# Side-chain changes in a minibinder against a Nitrospirota barstar domain protein

A loop tyrosine, set beside a run of acidic side chains, is the landmark of this site on the barstar (barnase inhibitor) domain-containing protein from Nitrospirota.

Target sequence: MSYLQTPKAPWSSLLVLPAGTTAAALVKVQAGFALRVIHGKKCTTPAGLFTEFAHALGFPDYFGHNWDAMEECLADLEWLPAKGYILLLTDAQAVLADDEDEYETLLEILSDAGEAWSKGQAGGGPKAIAFHALFAVSDQEAPKRKHWGIDPAPMPDLPPPTKGRSSRPAKNGRTPQ

Starting binder, 71 residues: SPAELRNIKKQLRDVRKQMYKKYGEAYKEVMGNIEKGDYPTKEMKEVANSPLFKEYERLRALKRKVKKEQR

In silico complex, binder last:
Amino acid sequence: MSYLQTPKAPWSSLLVLPAGTTAAALVKVQAGFALRVIHGKKCTTPAGLFTEFAHALGFPDYFGHNWDAMEECLADLEWLPAKGYILLLTDAQAVLADDEDEYETLLEILSDAGEAWSKGQAGGGPKAIAFHALFAVSDQEAPKRKHWGIDPAPMPDLPPPTKGRSSRPAKNGRTPQ
Amino acid sequence: SPAELRNIKKQLRDVRKQMYKKYGEAYKEVMGNIEKGDYPTKEMKEVANSPLFKEYERLRALKRKVKKEQR
């Protein structure tokens, strides 16, 4: 069973994709879960990131396009009711690529959201809800960011490479835990 | 408590909705500058001096206090 369905850490995880594989092909969600795609190539700056998150998650018109407003909307989502939330960031090498401080802020905001949902501190009710971000990147692009700040996703079911080309670094895309 | 944080977050949402309804784009400009506190236009100053914005800031501070108490 995928960790994405449980209200437990990790809140953000790295998914390194083998050649010829899309993230959409690997991420299966349970009925009632919301899967929202965030296009990482649109998230190179904080302004672009706020716009793309607002579009992907349907943030209301009063969204103020700052980190505090982002944190509040991610812990609200009343307009997007679901049994759990999965944010799929595509081309994750591009997300705030030239602004490490803002990238670390994004990771903190996503971690705080996951924690809040897991503790019944988010949304309208006391129930623990799964909230996860999945940073998807091709194996060719993954080395272009030297420090990801997140661990590989504990997802055991990555497909094998399709044509004998080297698939690196898939060494720990699945942990034995 | 988790219920306290949920209630504060609902109140923050409600105050933002009221500010947006009353002030429109000037509200969004204030929110975009909230870290720096630089509100150069007359319209932004009206938002920043409003009772709604004072309530918003009070609720933000309260949220941070309650969140630290639960860590």

That tyrosine is target Y62, in a loop running from D61 to N66. Next to it the target presents D68, E71, E72, D76 and E78, and farther along a glycine-rich loop carries Q121. The binder's helix 1 stretches from Q121 to Y62, helix 2 lies against the Y62 loop, and helix 4 faces the acids with lysines and arginines.

All structures and shifts in binding described here are predictions, not measurements. Each mutant is compared with the parent, meaning the best design up to that point.

1. When P2N and G32K are introduced, the modelled complex is tighter. Binder P2 only rests against target Q121, whereas N2 also hydrogen-bonds to it and to the K119 backbone. In helix 2, G32 hardly reaches target G64 and N66, while K32 lies against H65. Either change could be responsible, and both are carried forward.

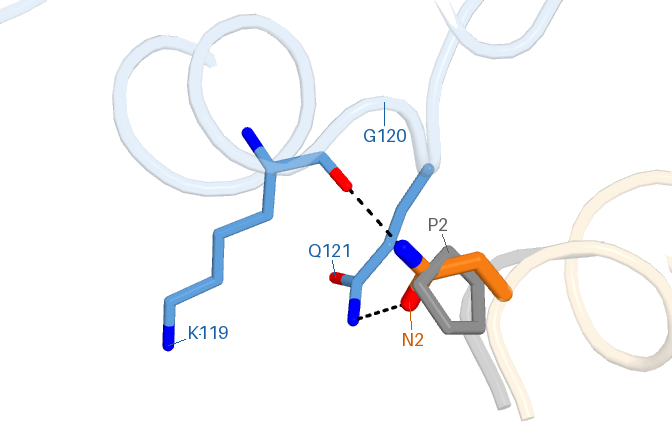
P2N beside target K119, G120 and Q121, with the old side chain gray, the new one orange and target residues blue. Dashes in these pictures mark polar contacts in a single prediction; the discussion ignores those that don't recur across predictions.

2. With K67Y applied, predicted binding is about the same. The helix 4 lysine forms salt bridges with target E71 and D112, and the tyrosine merely brushes Q121. Those ion pairs apparently add little net benefit, perhaps because water competes for them. The parent keeps K67.

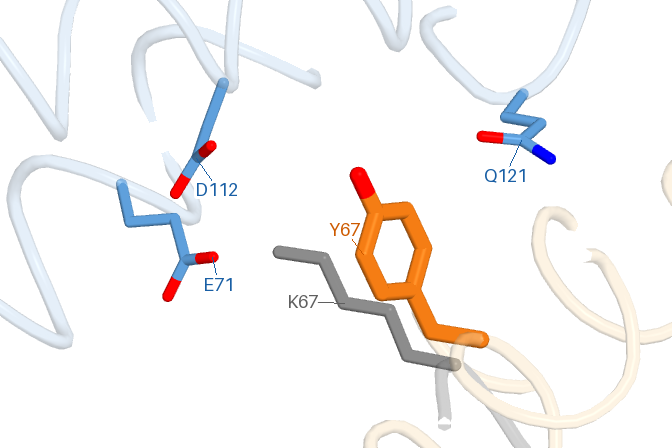
K67Y with target E71, D112 and Q121.

3. Bearing M31T and K32Q, the binder is expected to bind less strongly. T31 retains methionine's packing against target G64 and its backbone hydrogen bond to N66, even adding a bond to the G64 backbone. Q32 still meets target H65. The contacts do not explain the loss, though a shorter side chain at 31 or the missing charge at 32 might. Neither change is kept.

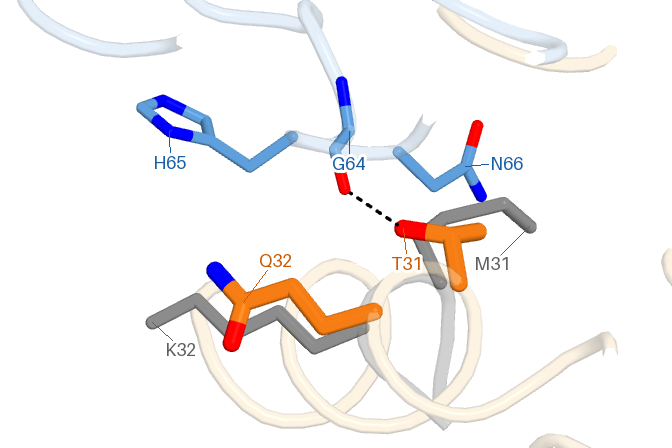
M31T and K32Q along target G64, H65 and N66.

4. When M31Y is introduced, the computed complex is far weaker. The helix 2 methionine fits against target G64, with its backbone bonded to N66, but the tyrosine cannot be placed reliably. A rigid ring may be too bulky this close to the target's main chain, and M31 stays.

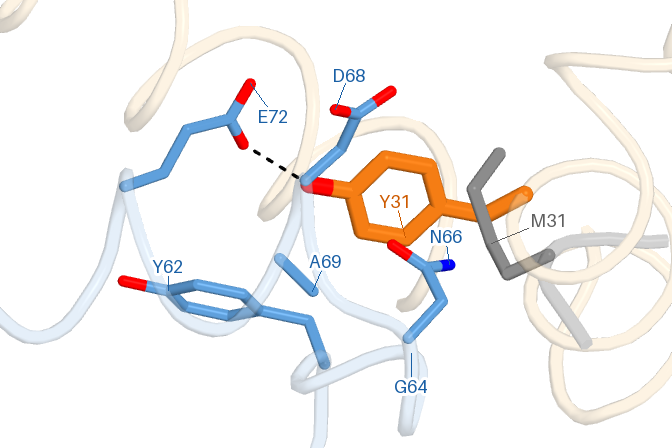
M31Y among target Y62, G64, N66, D68, A69 and E72.

5. With L5F applied, modelled binding is essentially maintained. Leucine and phenylalanine both lean on target Q121 from helix 1, so the larger side chain seems to find nothing more to grip. The parent is unchanged.

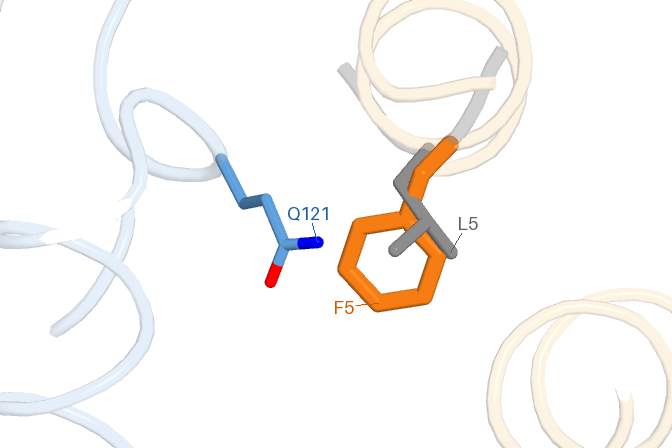
L5F next to target Q121.

6. Carrying K17F and R60H, the binder has lower predicted affinity. F17 sits against target Y62, as the lysine does. In helix 4, H60 gives up arginine's salt bridge to target D68 and only grazes D68 and E72, while binder K63 loses its bridge to E71. Lost charge pairing is a plausible cause, but the changes are not tested separately. Both are dropped.

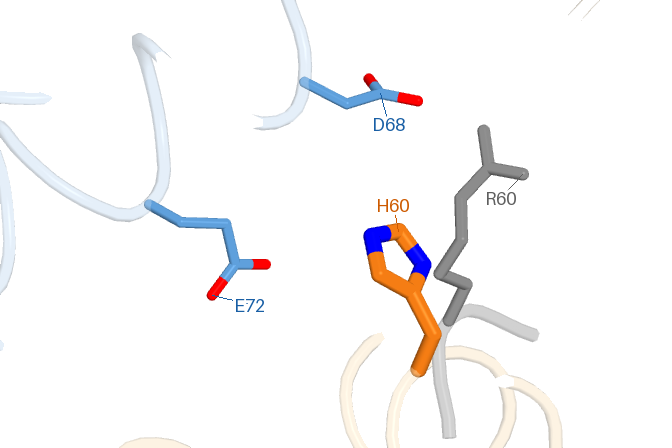
R60H opposite target D68 and E72.

7. When Y27W is introduced, the complex is predicted to be much weaker. Binder Y27, in helix 2, both packs against target Y62 and hydrogen-bonds to its backbone. No dependable arrangement emerges for tryptophan, which is larger and presumably cannot reproduce that geometry. Y27 remains.

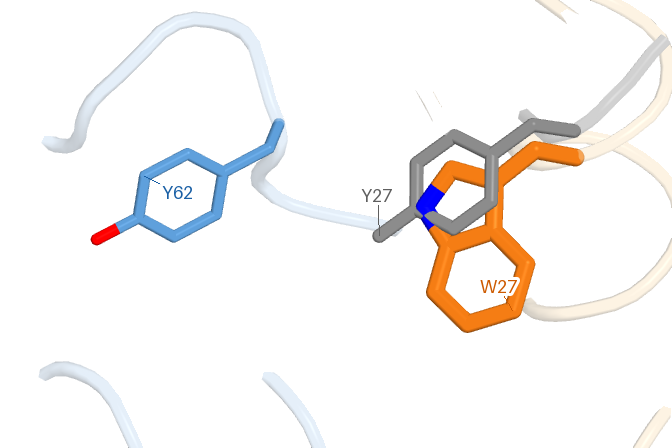
Y27W beside target Y62.

8. With R16A applied, computed binding is enhanced. The parent's helix 1 arginine lies across target Y62 and E72, whereas alanine scarcely meets Y62. Meanwhile binder Y56 gains a hydrogen bond to target E72. Removing a long side chain may relieve crowding and open that acid to another partner. This mutant becomes the parent.

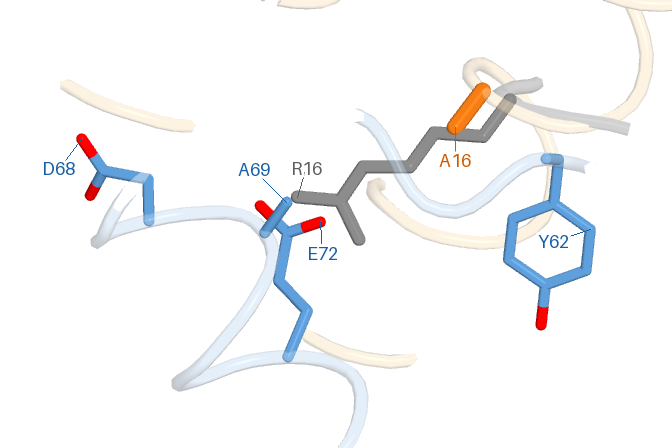
R16A with target Y62, D68, A69 and E72.

9. Bearing Y27F, the binder is expected to hold the target far less strongly. The ring still contacts target Y62, but without the hydroxyl the hydrogen bond to its backbone is gone. So large a penalty for one oxygen suggests that this bond anchors helix 2 to the loop. The tyrosine is retained.

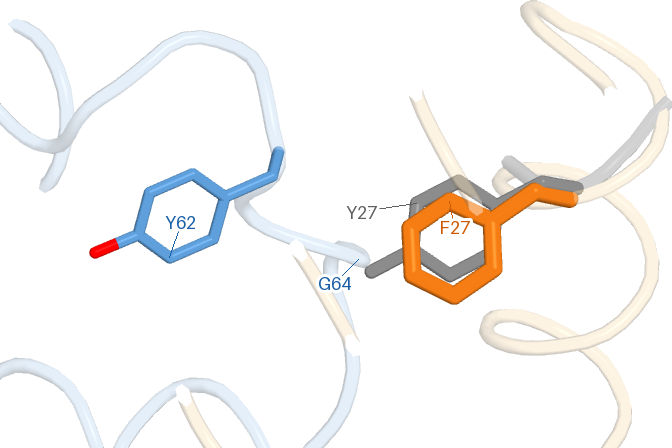
Y27F near target Y62 and G64.

10. When R13K is introduced, the modelled complex is much tighter. In the parent, this helix 1 arginine engages only target D76. Lysine pairs with both D76 and E78 and also rests against Y62, although binder L12 and Y56 lose their contacts with target E72. The charge is the same, so the advantage probably lies in how the slimmer side chain fits. K13 is carried forward.

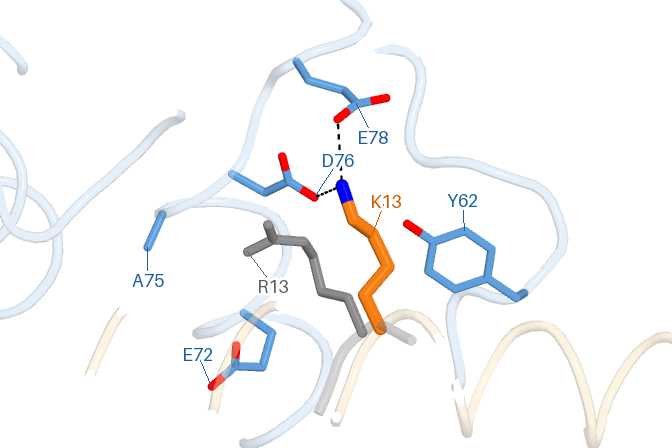
R13K among target Y62, E72, A75, D76 and E78.

11. With Y27F applied to this new parent, predicted binding is reduced. Again phenylalanine preserves the packing against target Y62 and forfeits the bond to its backbone. The penalty is smaller than in mutant 9, but the hydroxyl still appears to matter, and Y27 stays.

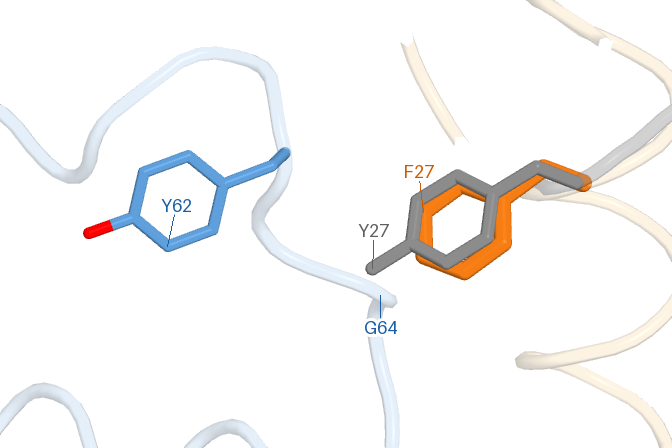
Y27F in the K13 parent, with target Y62 and G64.

12. Carrying I8T, the binder has roughly unchanged computed affinity. Neither side chain at this helix 1 position makes a lasting contact with the target. Binder N2 loses its hydrogen bond to the target K119 backbone, at no evident cost. The parent keeps I8.

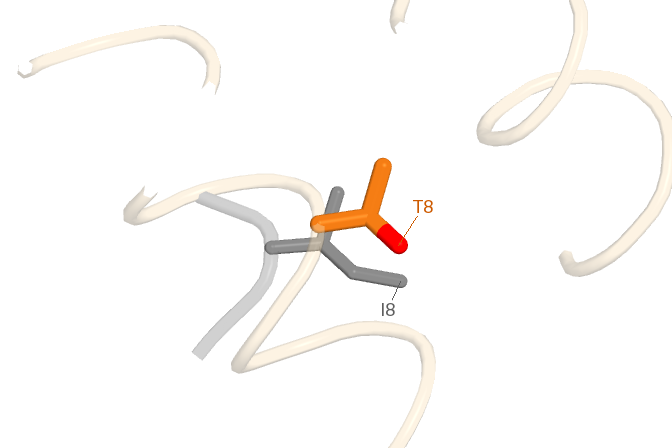
I8T on the binder, with no target residue near enough to draw.

13. When K9R is introduced, the predicted complex is tighter. The helix 1 lysine hydrogen-bonds to the backbone of target Q121. Arginine instead bridges E71 and E72 and lies against A75, and binder L12 regains its contact with E72. The broad guanidinium group seems well suited to spanning neighbouring carboxylates. R9 joins the parent.

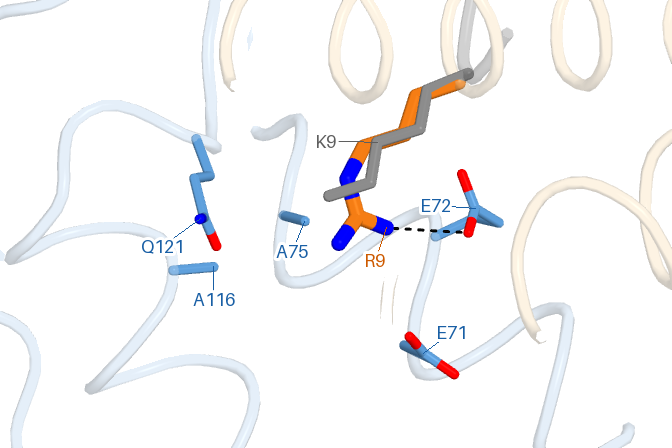
K9R with target E71, E72, A75 and Q121.

14. With R6P applied, binding is expected to stay about level. Binder R6 hydrogen-bonds to the target G120 backbone and contacts Q121 and G125, while proline only skims Q121. These loop contacts look dispensable, and proline may be tolerated because it falls near the start of helix 1. The change is not adopted.

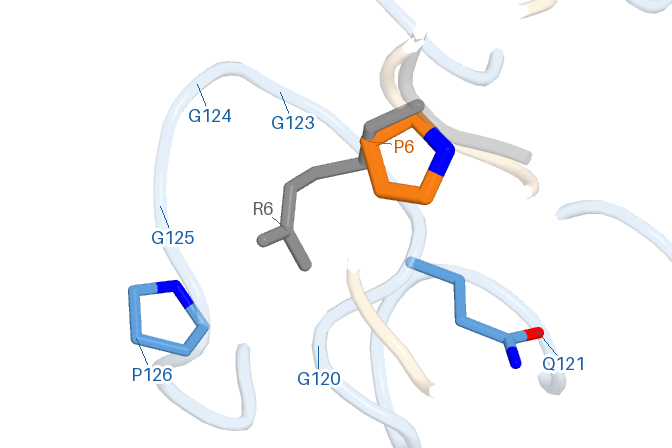
R6P beside target G120, Q121 and G123 to P126.

15. Bearing R6S and K13R, the binder is predicted to bind less strongly. Serine loses the bond to target G120 and makes little contact with Q121. R13 holds target D76 but releases E78 and Y62. Binder L5 and Q70 also let go of Q121. Mutants 10 and 14 point to position 13 as the likelier cause, though serine may contribute. The parent stands.

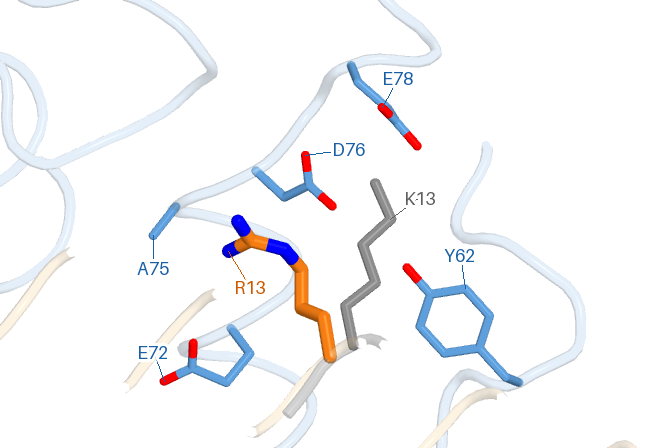
K13R among target Y62, E72, A75, D76 and E78.

16. When M31H is introduced, the computed complex is weaker. Histidine keeps both the packing against target G64 and the backbone bond to N66, although binder K28 loses its bond to the target F63 backbone. Taken with the threonine and tyrosine mutants, this suggests a preference for methionine's flexible, nonpolar chain. M31 is kept.

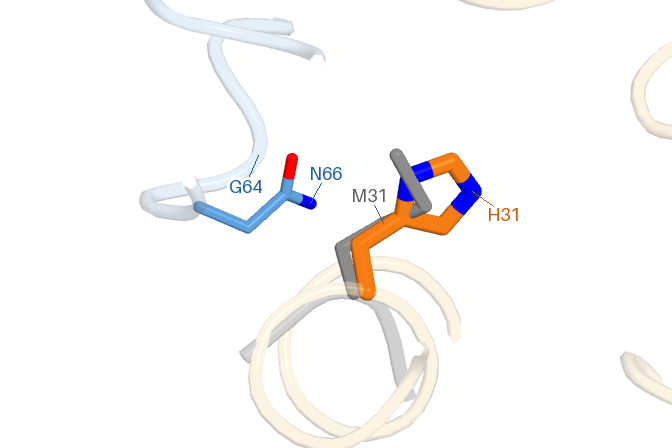
M31H against target G64 and N66.

17. With K28L applied, modelled binding is about the same. The helix 2 lysine hydrogen-bonds to the backbones of target D61 and F63 and packs against Y62 and F63, whereas leucine makes only glancing contact with that loop. The contacts do not explain why this costs so little. K28 remains.

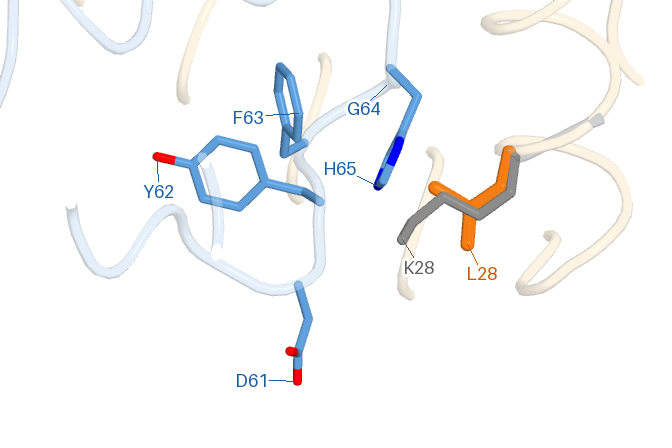
K28L along the target loop from D61 to H65.

The best design overall is mutant 13, which carries P2N, K9R, R13K, R16A and G32K and is predicted to bind far better than the starting binder, with a confidently modelled interface.

Final binder: SNAELRNIRKQLKDVAKQMYKKYGEAYKEVMKNIEKGDYPTKEMKEVANSPLFKEYERLRALKRKVKKEQR

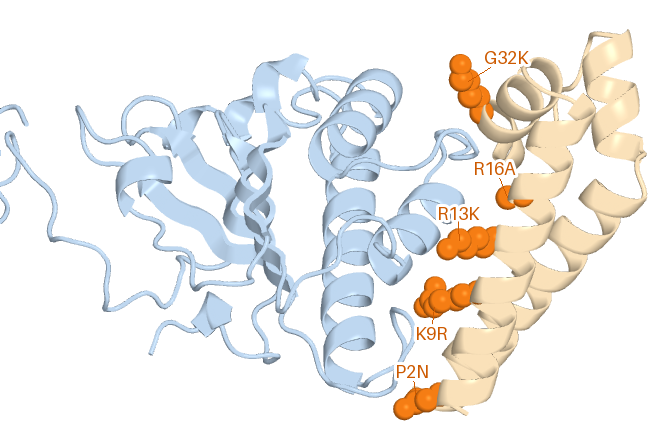
The whole final complex, with the target pale blue, the binder pale orange and side chains that differ from the start as orange spheres.

At the target's Y62 loop, the predictions favor a precise fit. Binder position 27 wants tyrosine, with its ring against Y62 and its hydroxyl on the backbone, and position 31 wants methionine against G64. Phenylalanine or tryptophan at 27, and tyrosine or histidine at 31, are best avoided.

At the acidic patch, they favor positive side chains of particular shapes: arginine at binder position 9 for target E71 and E72, and lysine rather than arginine at 13 for D76 and E78. Nearby, position 16 does better with a small alanine than with another arginine. Binder N2, K32 and R60 are reasonable to keep, though their support comes only from paired changes. Positions 5, 6, 8, 28 and 67 each tolerate the single substitution tried, so the predicted interface appears to depend most on positions 9, 13, 27 and 31.